# Mutating a minibinder against a sigma-70 family factor

The target is a sigma-70 family RNA polymerase sigma factor from Cytophagales: MFRLPSNHRPLEAIADADLWRHFRDGDELALGELAERYYKRLYNYGSKFSRDREVIRDCIQDLFLEIWDKRQTLSQPDSVKLYLLVSIRRRIYRRKTADKWLEESEELDFDSGLIGDLPIETAIIEDETSQYYVRKLQQLIPQLSRRQQEIIYLRFYENLDNEAIAEVMSLSRGAVANLLWRALKELKDYWYAGLVFLLMAGIGLLK

The starting design is a minibinder of 67 residues: SEVVKRAKRLLKRMRKKGDLSEEIRANMFILKLIVMFLEDPELSEENREEAIEAAEEVMELIEEADR

Computed backbone of the complex, before any changes:
């Protein structure tokens, strides 16, 4: 048994960009670490498009098998997370169209109410107080359009900027900015409408 | 960007006070989000006008609750 050089760090401590470089050089353990880091995120995201857990799991497994198979021709992405989110979304779309279960839908239909907890990880405002109010707004998210639900998910739970969201959803940056604003405005209006309704109900409850 | 300057000034003032009600904290969070959109150059003029109105409404709510 021989000893490895002392400069080998545990794979868990290595940045995504470095793991990507290592797996491209043939280190399958580096790709395994990336798969482990991102499995829950990819599954949570994918499960909003389908109730079929096997389909989502298979899509994730097939994604990493394809990445490994093509490792020598893949470029270094600016963001591994963004690459994986784009890739899984595209793979789920292809799987659903190939299976013909959902028919002629030309767009994926994101439903935040489907199974899976939404992690409260990062927000554009990262203090603990803001994360508390993000949780309160989460209860209102299912009332948004499906596109708005996806944009909110990508922005607030995956912490993607507008350019990255545009890439994932195949939209322009302007479309993302304006859809995000409309989603925020609807959440704000629902929040305040709930307060007004309670006041009006309190005043006229006996009628 | 007069409304953005006003909003940032109000947010800074309220942070210094401490011991804020839940209503004020919720409205400050919403105001922070609106400011982020007002600073986005890709926001359409129609939505920008709407965002300005929303920011003014939320600032008034904060100021009323602070009295």
């Amino acid at each position: 048994m021989f000893r490895l050089p002392s400069n080998h760090r545990p794979l868990e401590a290595i940045a995504d960009a470095d793991l990507w470089r290592h797996f491209r050089d043939g280190d399958e353990l580096a790709l395994g670490e990336l798969a482990e880091r991102y499995y829950k995120r990819l599954y949570n995201y994918g499960s909003k498009f389908s109730r079929d857990r096997e389909v989502i799991r298979d899509c994730i497994q097939d994604l990493f098998l394809e990445i490994w198979d093509k490792r020598q021709t893949l470029s270094q992405p600016d963001s591994v997370k963004l690459y994986l989110l784009v890739s899984i979304r595209r793979r789920i779309y292809r799987r659903k169209t190939a299976d013909k279960w959902l028919e002629e839908s030309e767009e994926l239909d994101f439903d935040s109410g489907l199974i899976g907890d939404l992690p409260i990880e990062t927000a554009i405002i990262e203090d603990e107080t803001s994360q508390y109010y993000v949780r309160k707004l989460q209860q209102l998210i299912p009332q948004l359009s499906r596109r708005q639900q996806e944009i909110i998910y990508l922005r607030f739970y995956e912490n993607l900027d507008n350019e990255a969201i545009a890439e994932v959803m195949s939209l322009s940056r302007g479309a993302v900015a304006n859809l995000l604003w409309r989603a925020l405005k609807e959440l704000k209006d629902y929040w305040y409408a709930g307060l007004v309704f309670l006041l009006m109900a309190g005043i006229g409850l006996l009628k | 960007s007069e409304v953005v300057k006003r909003a940032k000034r109000l947010l800074k003032r309220m942070r210094k006070k401490g011991d804020l009600s839940e209503e004020i904290r919720a409205n400050m969070f919403i105001l922070k989000l609106i400011v982020m959109f007002l600073e986005d150059p890709e926001l359409s003029e129609e939505n920008r006008e709407e965002a300005i109105e929303a920011a003014e409404e939320v600032m008034e709510l904060i100021e009323e609750a602070d009295r």

The site is largely helical. Helix 2 of the binder runs from target Tyr133 and Tyr192 toward target Leu180 and Leu184, and the following loop meets target Asn162, Arg173 and Asn178. Helix 3 returns past target Trp181, Lys185 and Lys188. All structures and binding effects described here are predicted by computation, and none is measured in a laboratory. Each candidate is made from the best design so far, called the baseline, and compared with it.

Candidate 1 puts glutamine in place of Asn47, a helix 3 residue that hydrogen-bonds to target Asn178 and Arg182 and rests against target Trp181. Predicted affinity is diminished versus the baseline, and Asn47 stays. The variant cannot be placed reliably on the target. Glutamine keeps the amide but adds a methylene, which probably carries the group past the point where it can meet both partners.

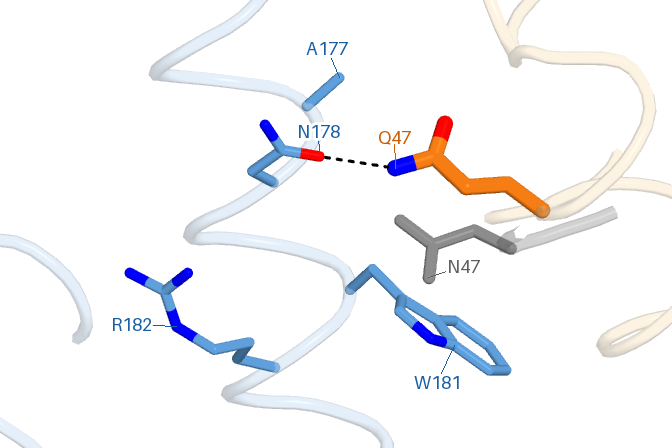
Glutamine in place of binder Asn47 near target Asn178, Trp181 and Arg182, with the old side chain gray, the new one orange and target residues blue. In every panel, a dashed line is a polar contact in that particular model; the discussion ignores those that don't recur across predictions.

Candidate 2 has aspartate in place of Glu22, in helix 2. The glutamate hydrogen-bonds to target Tyr132, has a backbone hydrogen bond with target Tyr133 and forms a salt bridge with target Lys136. In the prediction, the mutation neither helps nor hurts binding, and it is not kept. Asp22 has no lasting contact with the target, which suggests that the glutamate's interactions contribute little overall.

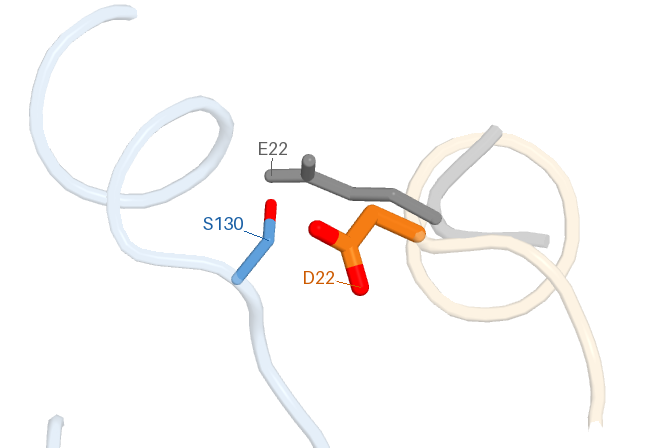
Aspartate in place of binder Glu22 near target Ser130, with the old binder overlaid on the new pose.

Candidate 3 carries alanine in place of Ser44, a loop residue that hydrogen-bonds to target Asn178 through both backbone and side chain. Against the baseline, modelled binding is equivalent, so serine remains. Ala44 lacks the hydroxyl but keeps the backbone bond, which appears sufficient here.

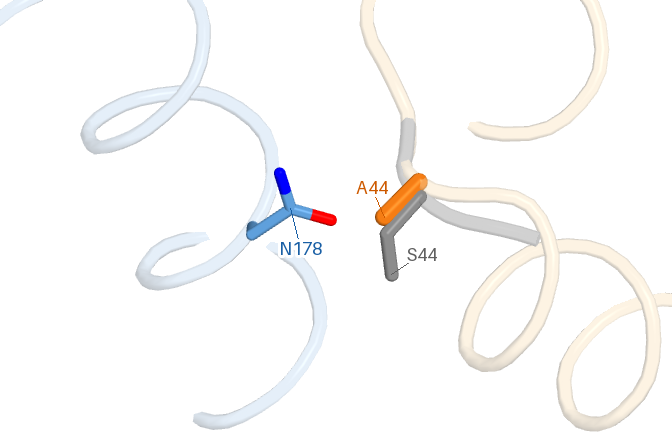
Alanine in place of binder Ser44, beside target Asn178.

Candidate 4 puts threonine in place of Glu22, the binder's link to target Tyr132, Tyr133 and Lys136. Predicted affinity is improved, and this design becomes the baseline. Thr22 only grazes target Ser130, and the binder shifts on the site. Binder Arg25 and Phe29 leave target Tyr133, and binder Asn27 loses its hydrogen bond to target Tyr192. These contact changes do not explain the gain, but the shift gives several binder residues different neighbors.

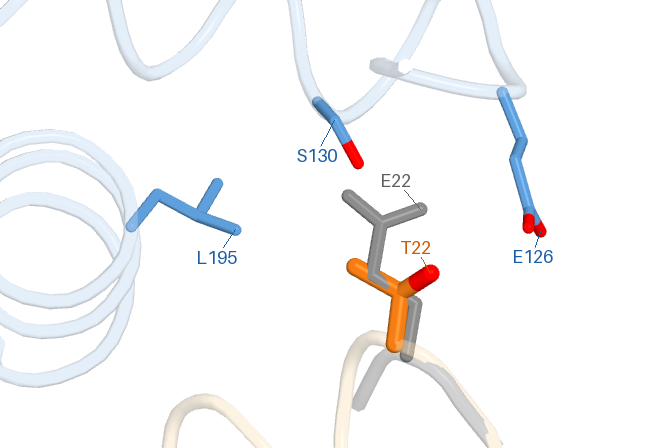
Threonine in place of binder Glu22 with target Glu126, Ser130 and Leu195, the old binder overlaid on the new pose.

Candidate 5 combines leucine in place of Ile30, glutamine in place of Met36 and leucine in place of Glu57. In helix 2, Ile30 lies against target Trp191 and Met36 brushes target Arg155, while Glu57 in helix 3 has no regular partner. The combination is computed to hurt binding greatly and is dropped. The pose moves, both leucines meet target Tyr192, and Gln36 hydrogen-bonds to target Arg155. These reasonable-looking contacts do not account for the loss, and no single mutation can be blamed.

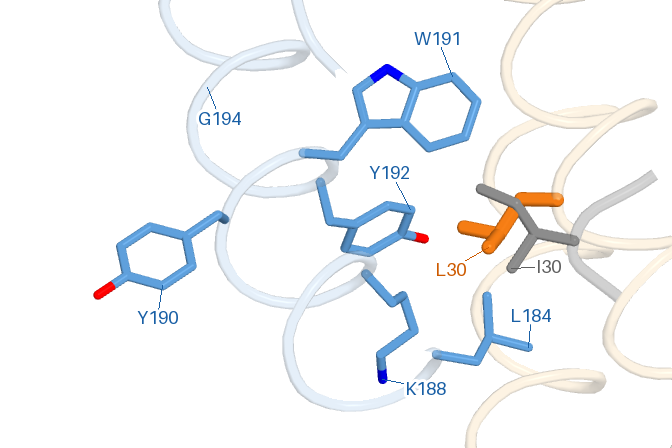
Leucine in place of binder Ile30, among target Leu184, Lys188, Trp191 and Tyr192.

Candidate 6 has arginine in place of Lys32, a helix 2 residue with no consistent target contact. Compared with the baseline, expected binding is weaker, and the mutation is set aside. Arg32 finds no steady partner either, yet the binder moves, bringing its Thr22 onto target Tyr133 and its Ala26 onto target Tyr133 and Trp191. The charge is unchanged, and the contacts offer no clear cause.

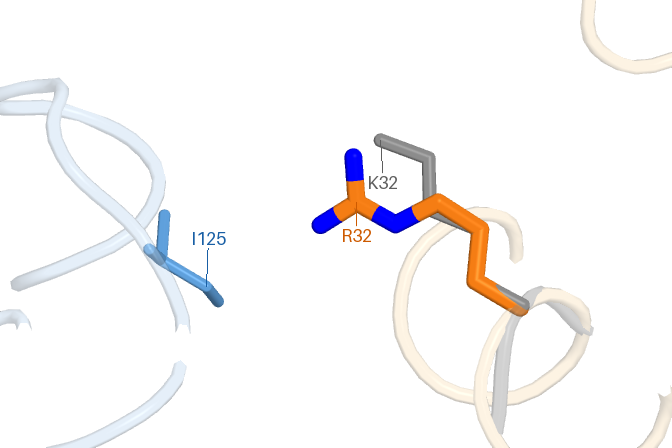
Arginine in place of binder Lys32 near target Ile125, with the old binder overlaid on the new pose.

Candidate 7 introduces leucine in place of Phe29, tryptophan in place of Phe37 and isoleucine in place of Ala54. In helix 2, Phe29 touches target Leu198, and Phe37 sits against target Leu180, Trp181 and Leu184. Ala54 meets the same Trp181 from helix 3. Predicted affinity is sharply diminished, so the baseline stands. No dependable pose emerges. Enlarging two side chains beside one target tryptophan may crowd it, although the mutation at position 29 could also contribute.

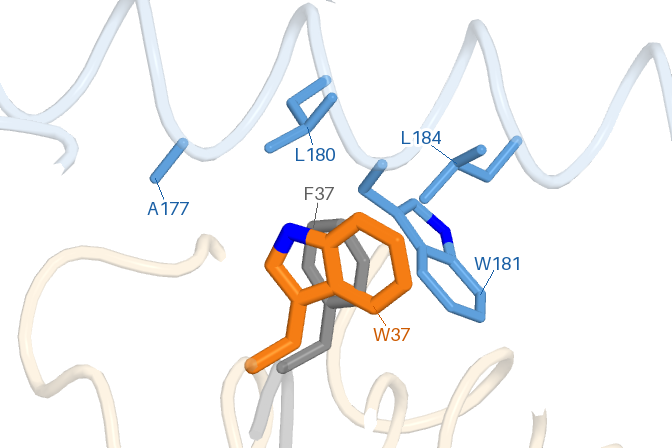
Tryptophan in place of binder Phe37, with target Ala177, Leu180, Trp181 and Leu184.

Candidate 8 uses methionine in place of Phe29, leucine in place of Ile30 and aspartate in place of Glu57. Phe29 contacts target Leu198, Ile30 contacts target Trp191, and Glu57 has no stable partner. The set makes little difference to predicted binding and is not carried forward. Met29 lies against target Leu195 and Leu199, Leu30 against target Trp191 and Leu195, and Asp57 remains unengaged. Binder Ala26 also reaches target Tyr192. One set of hydrophobic contacts seems to substitute for another of similar value.

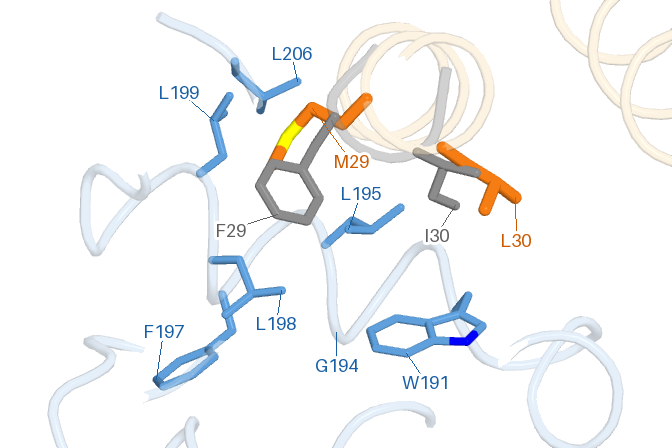
Methionine in place of binder Phe29 and leucine in place of binder Ile30, near target Trp191, Leu195, Leu198 and Leu199.

Candidate 9 has alanine in place of Glu23, glycine in place of Ala26 and serine in place of Ala51. In helix 2, Glu23 makes no persistent contact and Ala26 just reaches target Leu195, while Ala51 in helix 3 rests on target Trp181. Against the baseline, modelled binding is far weaker, and the set is discarded. The complex has no well-defined arrangement. Glycine can loosen a helix, and serine brings a polar hydroxyl to a nonpolar contact, but neither effect is tested alone.

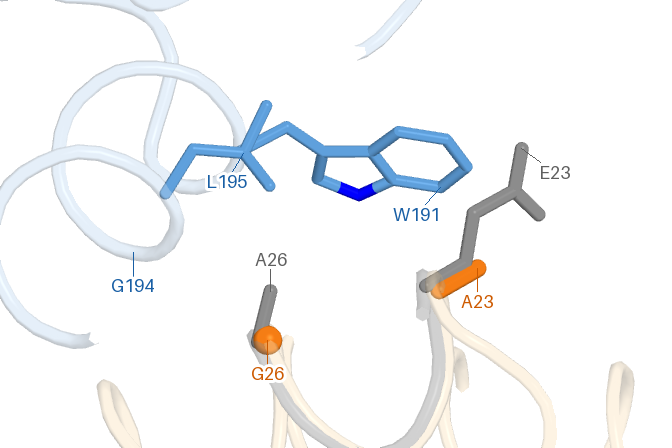
Glycine in place of binder Ala26 and alanine in place of binder Glu23, overlaid on the earlier pose beside target Trp191, Gly194 and Leu195.

Candidate 10 puts glutamate in place of Thr22, methionine in place of Ile30 and arginine in place of Lys32. Thr22 skims target Ser130, Ile30 leans on target Trp191, and Lys32 has no regular partner. Predicted affinity is improved, making this the baseline. The pose shifts again: Met30 spans target Lys188, Trp191 and Tyr192, Arg32 hydrogen-bonds to target Ser130, and Glu22 lightly meets target Tyr132 and Tyr133. Binder Arg25, Ala26 and Asn27 regain target Thr129, Tyr133 and Tyr192, respectively, while binder Glu42 loses its contacts with target Gly174 and its backbone bond to target Asn178. Flexible methionine may suit the aromatic patch. Since Arg32 alone is unfavorable and Thr22 earlier outperforms glutamate, the gain plausibly comes from Met30 or from the mutations acting together.

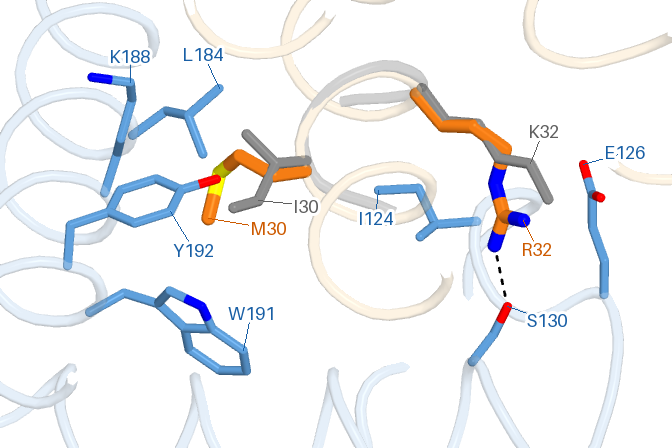
Methionine in place of binder Ile30 and arginine in place of binder Lys32, with target Ser130, Lys188, Trp191 and Tyr192 and the old binder overlaid on the new pose.

Candidate 11 carries lysine in place of Asn47, which still bridges target Asn178 and Arg182 beside target Trp181. The mutation is predicted to hurt binding severely and is rejected. No reliable pose is found. Lysine is longer, cannot accept a hydrogen bond when charged, and would bring a positive group near the target arginine. Together with the glutamine result, this suggests that the position needs a short, neutral amide.

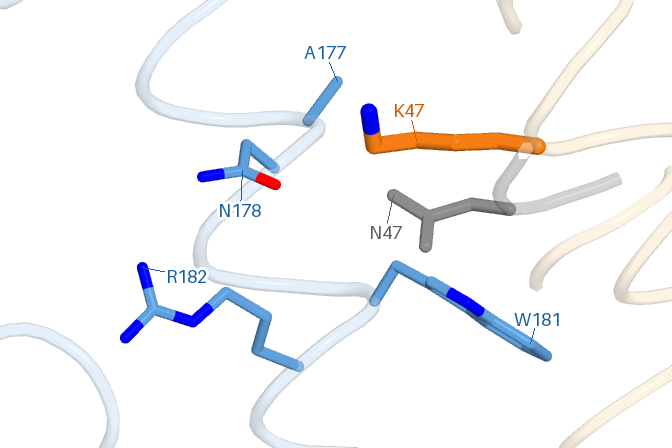
Lysine in place of binder Asn47, near target Asn178, Trp181 and Arg182.

Candidate 12 combines tyrosine in place of Glu22, tyrosine in place of Phe29 and valine in place of Leu43. Glu22 brushes target Tyr132 and Tyr133, Phe29 nestles among target Ser130, Tyr133, Val134 and Leu137, and Leu43 in the loop touches target Trp181. Relative to the baseline, computed binding is much weaker, and none of the three is kept. The binder's placement becomes uncertain. A hydroxyl at position 29 may be costly in largely nonpolar surroundings, and valine may fall short of the tryptophan, but the individual effects are unresolved.

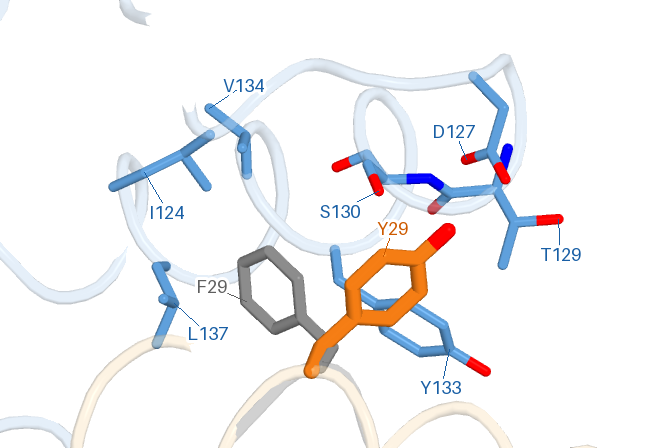
Tyrosine in place of binder Phe29, overlaid on the earlier pose among target Ser130, Tyr133, Val134 and Leu137.

Candidate 13 has alanine in place of Glu42, a loop residue that hydrogen-bonds to target Asn162 and lies along target Arg173 in a salt bridge. Expected affinity is greatly diminished, so glutamate stays. Ala42 makes only glancing contact with target Arg173, Gly174, Ala177 and Asn178. Elsewhere, binder Met30 leaves target Tyr192 and binder Asn47 loses its bond to target Arg182. The carboxylate probably anchors the loop and thereby helps align both helices.

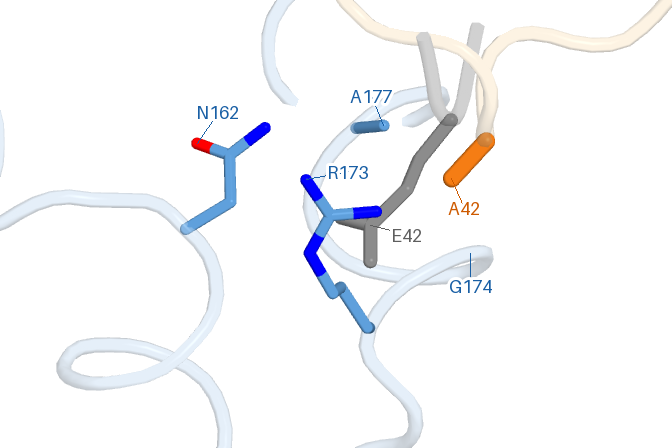
Alanine in place of binder Glu42, with target Asn162, Arg173, Gly174 and Ala177.

Candidate 14 introduces isoleucine in place of Phe37, lysine in place of Glu42 and isoleucine in place of Glu57. Phe37 covers target Leu180, Trp181 and Leu184, Glu42 engages target Asn162 and Arg173, and Glu57 now forms a salt bridge with target Lys188. In the model these mutations hurt binding badly, leaving the baseline unchanged. There is no trustworthy pose to inspect. Removing two salt bridges and setting lysine beside an arginine is a likely cause, though the branched isoleucine at position 37 may also fit poorly.

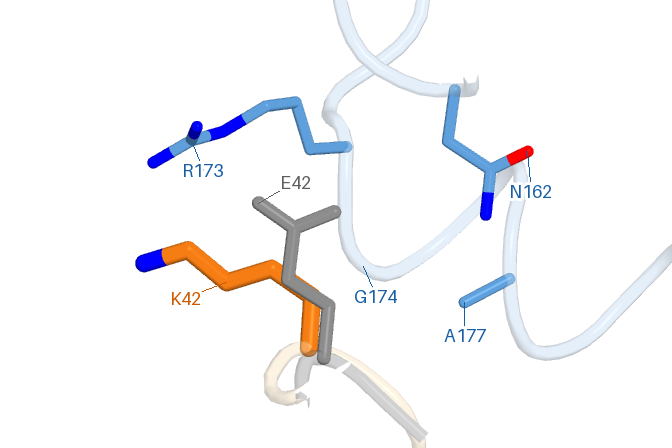
Lysine in place of binder Glu42, near target Asn162 and Arg173.

Candidate 15 puts glutamine in place of Arg25, glycine in place of Ala26 and alanine in place of Phe37, all in helix 2. Arg25 touches target Thr129 and Tyr133, Ala26 shares that tyrosine, and Phe37 contacts target Leu180, Trp181 and Leu184. Against the baseline, predicted binding is stronger, and all three are carried forward. Gln25 stays on target Tyr133, Gly26 scarcely reaches it, and Ala37 keeps only target Trp181. Binder Leu33 gains target Phe156, binder Met36 gains target Arg155, and the salt bridge to target Arg173 passes from binder Glu42 to binder Asp40. Smaller side chains may let neighboring residues settle closer, but the credit belongs to the set.

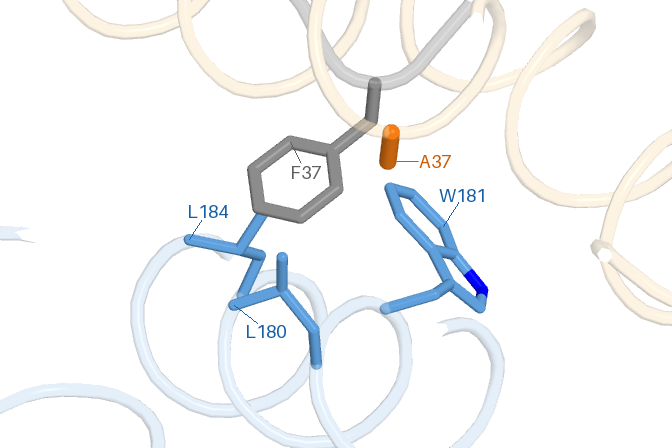
Alanine in place of binder Phe37, with target Leu180, Trp181 and Leu184.

Candidate 16 has histidine in place of Leu43, glutamate in place of Asn47 and tryptophan in place of Ala51. All three existing residues touch target Trp181. Leu43 also meets target Asn178, and Asn47 hydrogen-bonds to target Asn178 and Arg182. Predicted affinity falls far below that of the baseline, which is retained. No convincing pose results. Added bulk and altered polarity probably disrupt the close fit around the target tryptophan, consistent with the other replacements of Asn47.

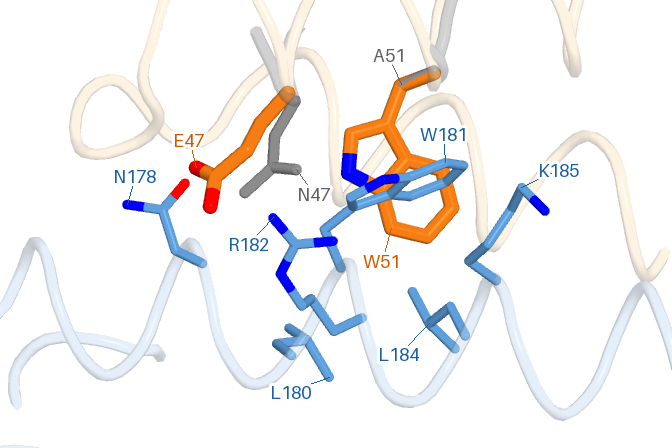
Tryptophan in place of binder Ala51 and glutamate in place of binder Asn47, overlaid on the earlier pose near target Asn178, Trp181, Arg182 and Lys185.

The best design overall is candidate 15: SEVVKRAKRLLKRMRKKGDLSEEIQGNMFMLRLIVMALEDPELSEENREEAIEAAEEVMELIEEADR

It differs from the start by Gln25, Gly26, Met30, Arg32 and Ala37, with position 22 back at glutamate. Its predicted binding is far better than that of the starting design, and its interface is modelled with confidence.

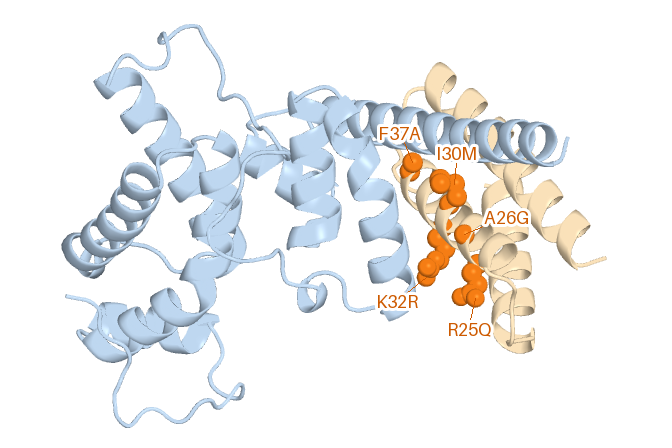
The whole final complex, with the target pale blue, the binder pale orange and side chains that differ from the start as orange spheres.

The predictions favor a binder that surrounds target Trp181 without crowding it. Binder Ile34 and Leu43 supply aliphatic contacts, and alanines at positions 37, 51 and 54 leave room for the ring. Combinations that enlarge those three positions fare poorly. Binder position 47 favors asparagine, which reaches both target Asn178 and Arg182, over longer or charged side chains. The loop favors acidic residues at positions 40 and 42, facing target Asn162 and Arg173, so stripping or reversing the charge at 42 is best avoided. At position 44, the backbone bond seems to matter more than the hydroxyl.

Along helix 2, the predictions favor hydrophobic side chains: Phe29 against target Tyr133, Val134 and Leu137, Met30 against target Trp191 and Tyr192, and Leu33 and Met36 against target Phe156. In helix 3, binder Glu50 and Glu57 complement target Lys185 and Lys188. Binder position 22 tolerates several polar residues, while Gly26 and Arg32 appear in both gains and losses and should be judged together with the mutations that accompany them.